# Fitting a minibinder to glucose-inhibited division protein B

How can a small protein cover a greasy surface while accommodating the charges around it? That is the problem posed by this site on glucose-inhibited division protein B from Actinomycetota, where aliphatic and aromatic side chains lie alongside arginines and a glutamate. All structures and outcomes here are computed, and none has been tested by experiment.

Target (possibly a single domain): MPGGEFVDCGAGAGLVGVLLALELPASRWTLVDASERRCDMAARAVVAAGLTARVVVEHSPIEGVASRSDAREAFDGMVARLFGPASELAECGLPLLRTGGSLVVSVSAETRRQWEGMPLRARTGCELSGQWSTQHGSFISITRVRGAPAGLPRRRAARRRVPLMQEESQQL

Starting 80-residue binder: MKSISDKYIKDISELVTELLKSMPGPNPKSAKHFAEVAILYLDMLEDDDDYDFDLDDSIHEIRHGFALIRVTLDHPYRRR

Co-folded model of the target and the binder:
Amino acid sequence: MPGGEFVDCGAGAGLVGVLLALELPASRWTLVDASERRCDMAARAVVAAGLTARVVVEHSPIEGVASRSDAREAFDGMVARLFGPASELAECGLPLLRTGGSLVVSVSAETRRQWEGMPLRARTGCELSGQWSTQHGSFISITRVRGAPAGLPRRRAARRRVPLMQEESQQL
Amino acid sequence: MKSISDKYIKDISELVTELLKSMPGPNPKSAKHFAEVAILYLDMLEDDDDYDFDLDDSIHEIRHGFALIRVTLDHPYRRR
Repeated sequence: MPGGEFVDCGAGAGLVGVLLALELPASRWTLVDASERRCDMAARAVVAAGLTARVVVEHSPIEGVASRSDAREAFDGMVARLFGPASELAECGLPLLRTGGSLVVSVSAETRRQWEGMPLRARTGCELSGQWSTQHGSFISITRVRGAPAGLPRRRAARRRVPLMQEESQQL
Repeated sequence: MKSISDKYIKDISELVTELLKSMPGPNPKSAKHFAEVAILYLDMLEDDDDYDFDLDDSIHEIRHGFALIRVTLDHPYRRR
């Protein structure tokens, strides 16, 4: 079973990240959530599961993690359950993946269309690499196949004005 | 009976049973981990003063999380 560095994006109270850390005993995890309350819950779960040596909780929006140079292309894998808009996750999360690393993300019909309509390879260096429909949810995977573009993530104002899934942005 | 496990033993038992059916091969350690973390998650949500706890909603969220875990364990190291 491979080790590696992993992120739970929008980890909430830590259900997914804590369980994956337990199932992958050689792995290290960063559980990222913007809510202090949910991060406090996740930290309690990490302590209760005996994982403090290899799981950390980071109270931050994902773009805060992505702004650190030591986090860029540093991760073997990422998961995201019910993360907000696909464009935000693509812009702020995908730069964290190393080449060959993958994000597995839950999708609704709408967010699946957002991912499928996105010019992923041209804009992020990643591509759709798998899909699953299960009794309890639908999921896709996105894999990094080339280096993260230096311009991602863009500043918040640019992201809000022209989300990544649009082709027409020529502005800075 | 005072703990979340005592209040919801049937629902938690059904969750663990569903998990065991969905996993390849028997793994008692995984079943134990999933049960314990599910109980912890439900306890934390029920104790949250700012959250209007609903068991059916929380069970749905746990099932969705388990499905993501299953897919993740199958995917990151497998090519199509």

Each mutant is made from, and compared with, the incumbent, the best design so far. Residues belong to the binder unless marked as the target's.

## His64Ser/His75Asp

Q: Is His64Ser/His75Asp likely to improve, impair or maintain binding?

A: Likely to impair it greatly. In helix 3, His64 hydrogen-bonds to target Arg81 and touches target Leu82 and Phe139, while His75 rests on target Val104 and Trp132 and bonds to target Ser141. Both smaller replacements only graze the surface, so lost ring packing and hydrogen bonds plausibly explain the drop.

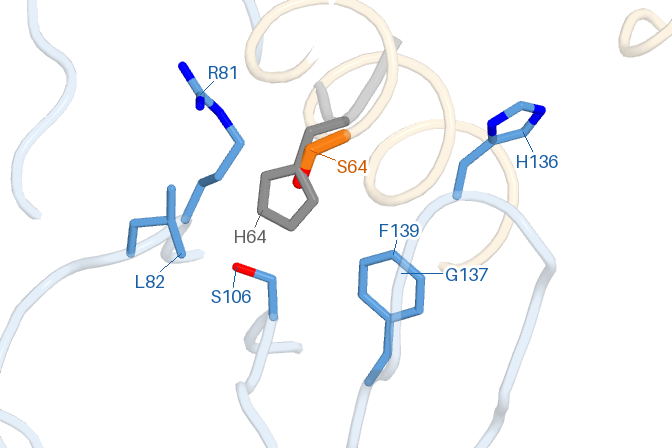
His64Ser near target Arg81, Leu82 and Phe139, with the old side chain gray, the new one orange and target residues blue. These views use one predicted model apiece and draw its polar contacts as dashes; the text goes by what most predictions agree on, which may be fewer bonds.

## Val37Ala/Phe66Leu

Q: Rate Val37Ala/Phe66Leu as positive, negative or null for predicted affinity.

A: Strongly negative. Val37 in helix 2 and Phe66 in helix 3 both press against target Leu19. Alanine loses steady contact and leucine hardly reaches, which probably leaves this hydrophobic residue poorly covered.

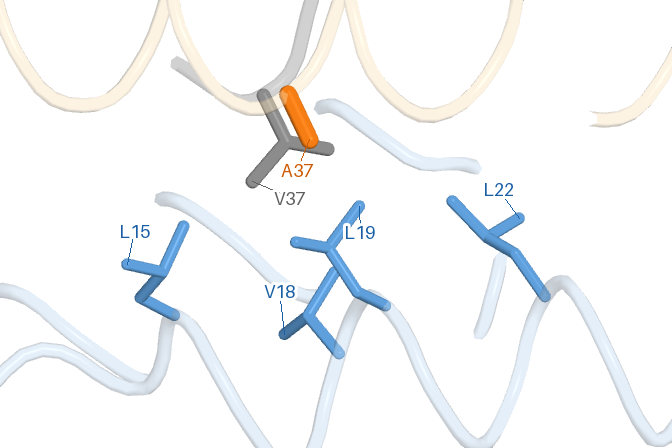
Val37Ala with target Leu15, Val18, Leu19 and Leu22.

## Glu61Asp/Val71Gly

Q: Glu61Asp/Val71Gly: good idea or bad idea for binding?

A: Bad idea; predicted binding drops sharply. In helix 3, the shorter Asp61 gives up a salt bridge to target Arg81. Gly71 trades packing on target Trp132 and Phe139 for a backbone hydrogen bond to that tryptophan. Glycine also tends to loosen helices, but either change could be responsible.

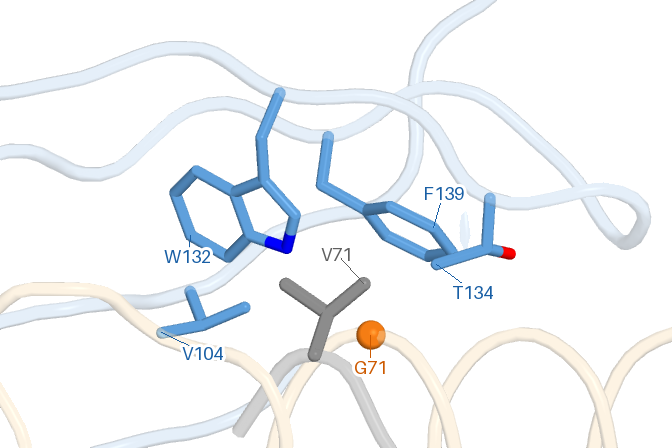
Val71Gly with target Val104, Trp132, Thr134 and Phe139.

## Phe34Trp/Leu73Trp

Q: Estimate the effect of Phe34Trp/Leu73Trp on binding.

A: Likely a severe impairment. Trp34 in helix 2 keeps the packing on target Leu19 and Glu23 and adds a hydrogen bond to the latter. Trp73 in helix 3, however, loses leucine's contacts with target Leu20 and Leu24. The bulk may disturb the fit, since Asp48 also loses its salt bridge to target Arg37.

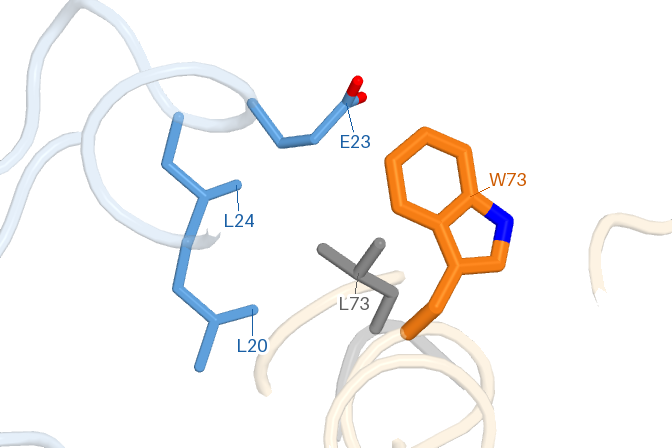
Leu73Trp with target Leu20, Glu23 and Leu24.

## Leu68Ile/Arg78Lys

Q: Is Leu68Ile/Arg78Lys positive, negative or null for predicted affinity?

A: Positive, and this mutant becomes the incumbent. Ile68 in helix 3 keeps leucine's contacts with target Val16, Arg81, Val104 and Phe139 and adds target Val105. Neither residue at 78 holds steady contact, while Glu18 gains a hydrogen bond to target His136. Isoleucine's branching may fit better, though its contribution is not isolated.

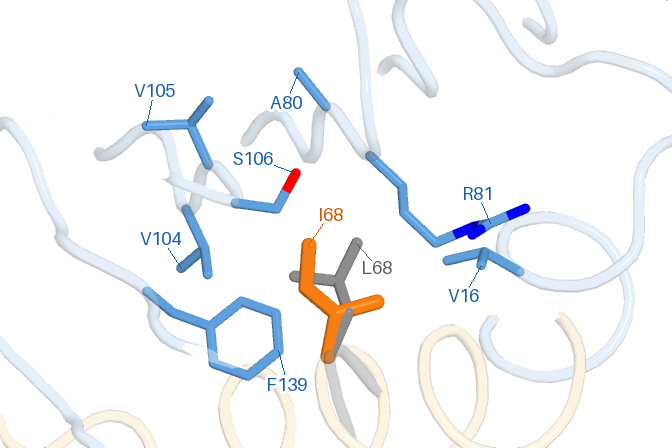
Leu68Ile with target Val16, Arg81, Val104, Val105 and Phe139.

## Asp48Glu/Ile69Arg

Q: Would Asp48Glu/Ile69Arg be a good idea for binding?

A: No; predicted binding falls steeply, and the binder cannot be placed reliably. In the incumbent, the loop residue Asp48 pairs with target Arg37, and Ile69 in helix 3 nestles against target Val16, Leu19 and Leu20. Putting a charge among those greasy side chains seems the likelier culprit.

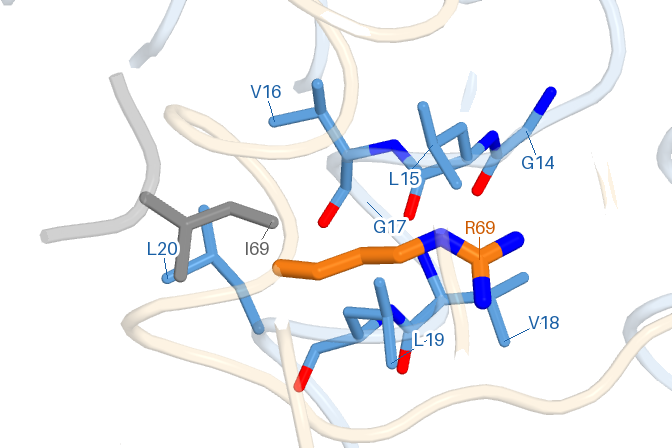
Ile69Arg laid onto the earlier design's pose, with target Val16, Leu19 and Leu20.

## Glu18Tyr/Gly65Glu

Q: Should Glu18Tyr/Gly65Glu improve, impair or maintain binding?

A: It likely impairs binding greatly, leaving no trustworthy bound arrangement. Before the changes, Glu18 in helix 1 hydrogen-bonds to target His136, and Gly65 in helix 3 skims target Leu15, Val16 and Arg81. Both replacements add bulk, but contacts cannot show what causes the loss.

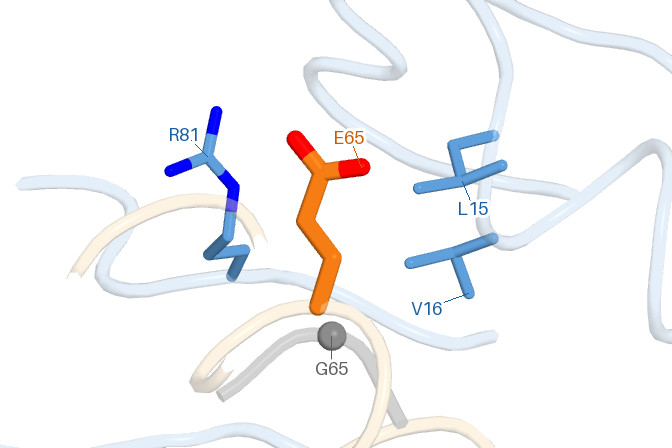
Gly65Glu with target Leu15, Val16 and Arg81.

## Gly65Glu/Pro76Ile

Q: How does Gly65Glu/Pro76Ile rate for affinity?

A: Positive, most likely, giving a new incumbent. Glu65 lies against target Leu15 and Val16 and forms a salt bridge with target Arg81. Late in helix 3, Ile76 reaches target Pro2 and Phe6, where proline had no steady contact. Tyr41 also gains hydrogen bonds to the target backbone. Glu65 can evidently be accommodated, which casts suspicion on Tyr18 in the previous mutant, unless Ile76 is compensating here.

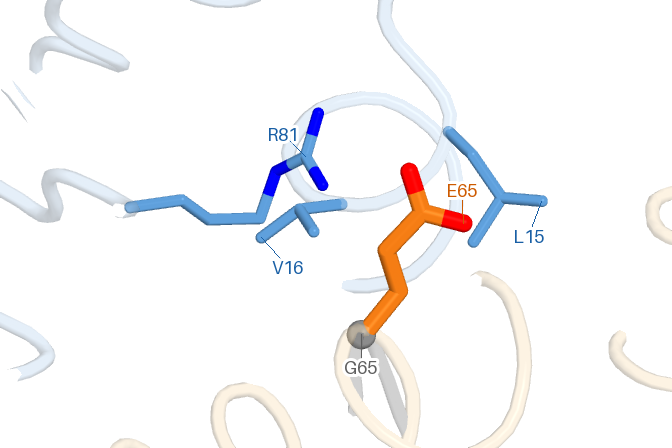
Gly65Glu with target Leu15, Val16 and Arg81.

## Asn27Asp/Arg70Leu

Q: Asn27Asp/Arg70Leu: good or bad for binding?

A: Bad; predicted binding drops a long way. The loop residue Asn27 brushes target Leu22 and Glu23, and Arg70 in helix 3 brushes target Thr134. Neither replacement keeps contact, and the binder shifts, losing Ser30's hydrogen bond to target Glu23. Asp27 might repel that glutamate, but such light contacts explain little.

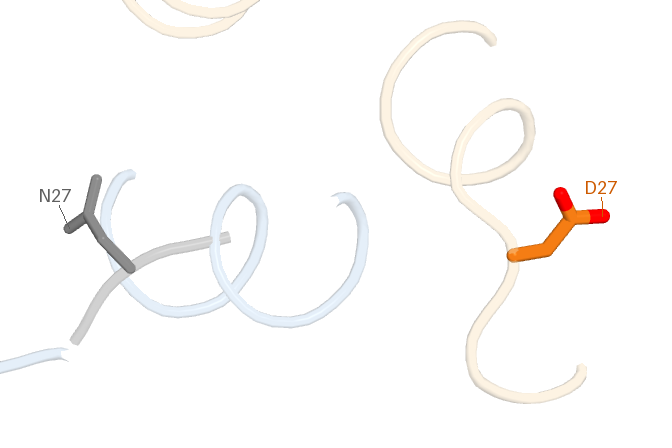
Asn27Asp with the old binder laid onto the new pose and no target residue close enough to draw.

## Leu40Asn/Arg80Gln

Q: Estimate whether Leu40Asn/Arg80Gln improves, impairs or maintains binding.

A: Likely impairs it heavily. Leu40 in helix 2 covers target Ala45 and Ala48, a nonpolar patch that polar asparagine fails to hold. Neighboring Tyr41 loses hydrogen bonds to the backbone of target Ala13 and Gly14. The terminal Gln80 newly touches target Pro2, apparently without making up the loss.

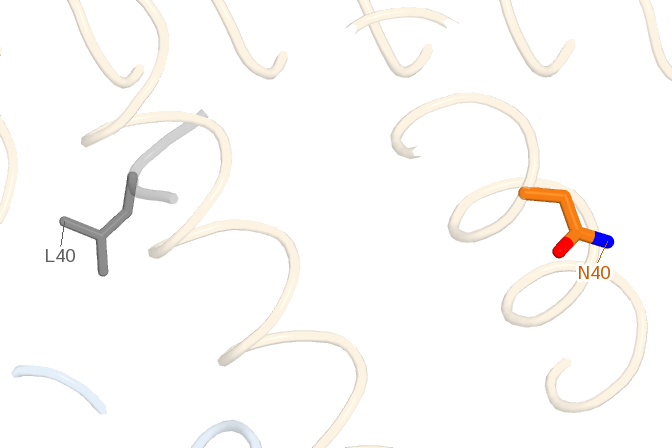
Leu40Asn with the old binder laid onto the new pose and no target residue near enough to show.

## Ile68Leu/His75Asp

Q: Rate Ile68Leu/His75Asp for predicted affinity.

A: Negative. Leu68 keeps the same partners as isoleucine, target Val16, Arg81 and Phe139. Asp75 still touches target Val104 and Trp132 but loses histidine's hydrogen bond, which in the incumbent goes to target Ser102. Both Asp75 mutants fare worse, suggesting that a carboxylate suits this spot poorly, though reversing the change at 68 may contribute.

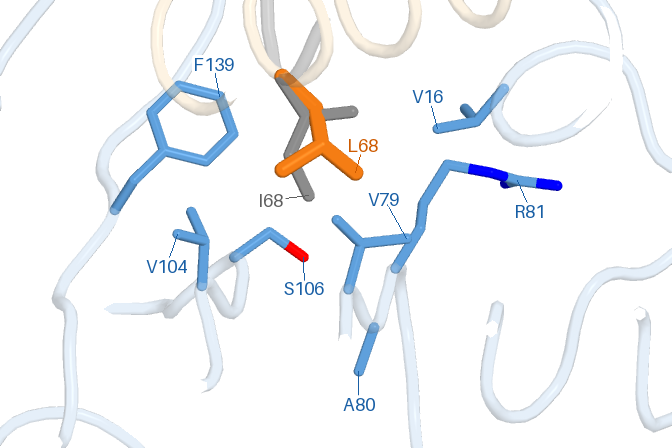
Ile68Leu with target Val16, Arg81, Val104 and Phe139.

## His33Asn/Tyr51Asp

Q: Is His33Asn/Tyr51Asp a good idea or a bad one?

A: Neither, really. Predicted binding holds steady and the incumbent stays. Asn33 in helix 2 leans on target Leu22 as histidine does, and the loop change removes only a glancing contact with target Arg37. Neither ring appears essential.

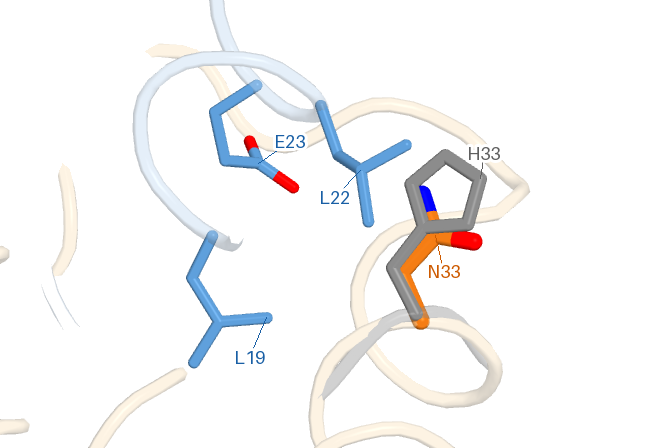
His33Asn with target Leu19, Leu22 and Glu23.

## Asn27Tyr/Leu40Asn

Q: What is your estimate for binding with Asn27Tyr/Leu40Asn?

A: Likely much impaired. Tyr27 makes no steady contact, Asn40 again lets go of target Ala45 and Ala48, and Tyr41 again loses its bond to target Ala13. The repeated pattern points to Leu40 as important, although it is never changed alone.

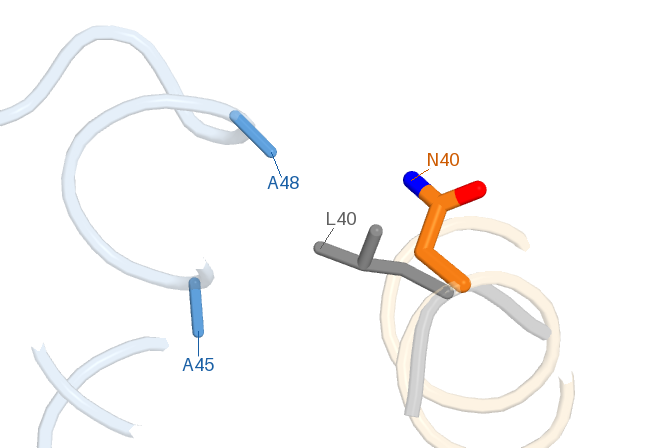
Leu40Asn with target Ala45 and Ala48.

## Tyr51Phe/Val71Phe

Q: Positive, negative or null for affinity: Tyr51Phe/Val71Phe?

A: Null, most likely, so the incumbent remains. Phe51 has no steady contact. Phe71 keeps valine's packing on target Trp132 and Phe139 and adds target Thr134, while Glu18, His64 and Ala67 lose interactions with target His136. Given the glycine mutant, position 71 seems to need a hydrophobic side chain, with no evident reward for extra size.

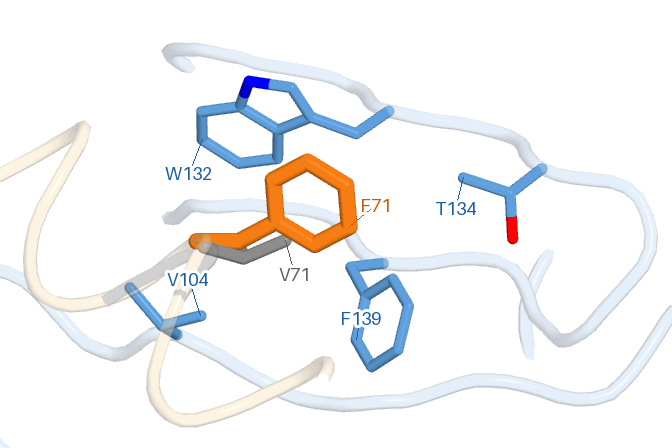
Val71Phe with target Val104, Trp132, Thr134 and Phe139.

## Asp50Lys/Tyr77Gln

Q: Asp50Lys/Tyr77Gln: good idea or bad idea?

A: Bad idea; predicted binding drops. Loop position 50 only skims target Arg37 with either residue, but lysine brings a like charge near it. Gln77 in helix 3 loses tyrosine's packing on target Pro2. Repulsion, lost ring contact or both could account for the decline.

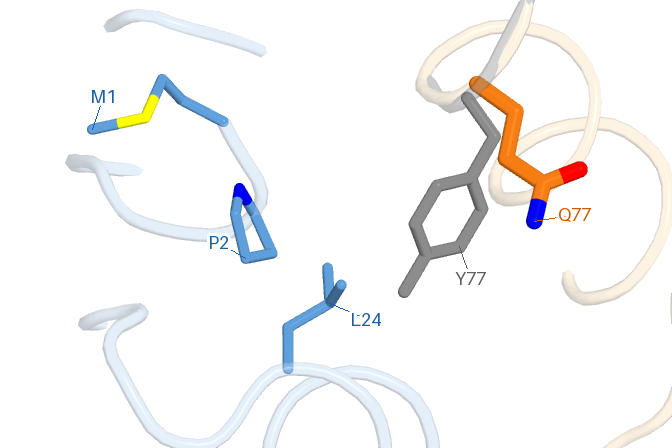
Tyr77Gln with target Met1, Pro2 and Leu24.

## Tyr41Val/Arg63Leu

Q: Does Tyr41Val/Arg63Leu improve, impair or maintain binding?

A: It likely impairs it. Tyr41 in helix 2 hydrogen-bonds to the backbone of target Ala13, Gly14 and Leu15. Valine retains some packing but has no hydroxyl to offer. Leu63 in helix 3 touches target His136 as arginine does, so losing tyrosine is the more plausible cause.

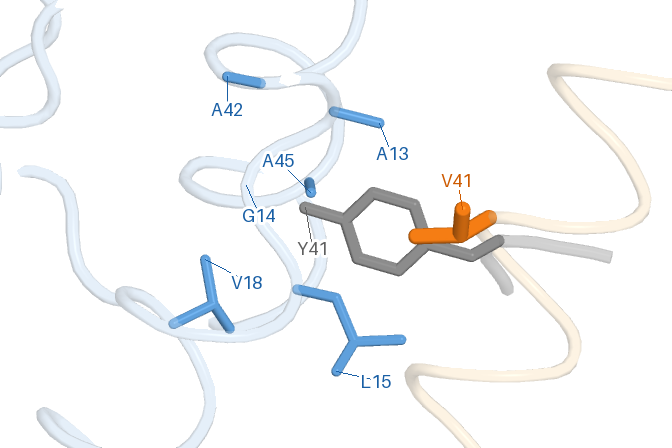
Tyr41Val with target Ala13, Gly14, Leu15 and Ala45.

## The best design

The overall best carries Gly65Glu/Leu68Ile/Pro76Ile/Arg78Lys. Its modelled interface is confident, and it is predicted to bind far better than the starting design.

Final binder: MKSISDKYIKDISELVTELLKSMPGPNPKSAKHFAEVAILYLDMLEDDDDYDFDLDDSIHEIRHEFAIIRVTLDHIYKRR

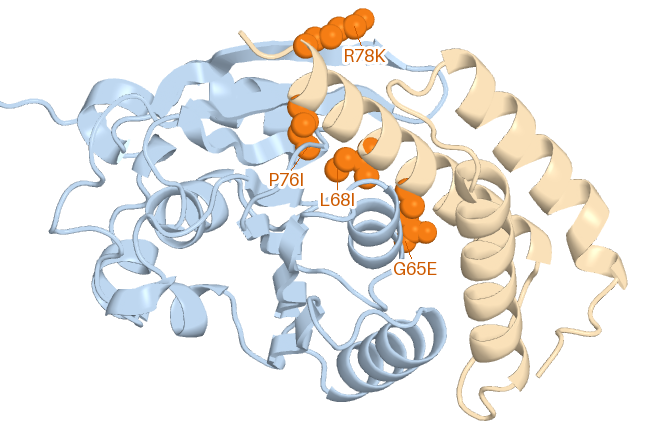
The final complex, with the target pale blue, the binder pale orange and side chains that differ from the start as orange spheres.

## What this target wants

The predictions favor a closely fitted hydrophobic face on helices 2 and 3, although paired changes leave individual contributions uncertain. Phe34, Val37, Phe66 and Ile69 surround target Leu19, Leu40 covers the target's alanine patch, and Leu73 meets target Leu20 and Leu24. Ile68 and valine or phenylalanine at 71 cover the target's strands, while Ile76 and Tyr77 reach its N-terminus.

Favored polar groups have specific partners: Tyr41 with the target backbone, Glu65 with target Arg81, Asp48 with target Arg37 and His75 with target Ser102. Positions 33 and 51 appear tolerant.

The predictions argue against shrinking the hydrophobic contacts, introducing tryptophans at 34 and 73 together, or placing asparagine at 40, arginine at 69 or aspartate at 75. They also suggest caution at 18, 27 and 70, where mutants fare poorly despite modest contact with the target.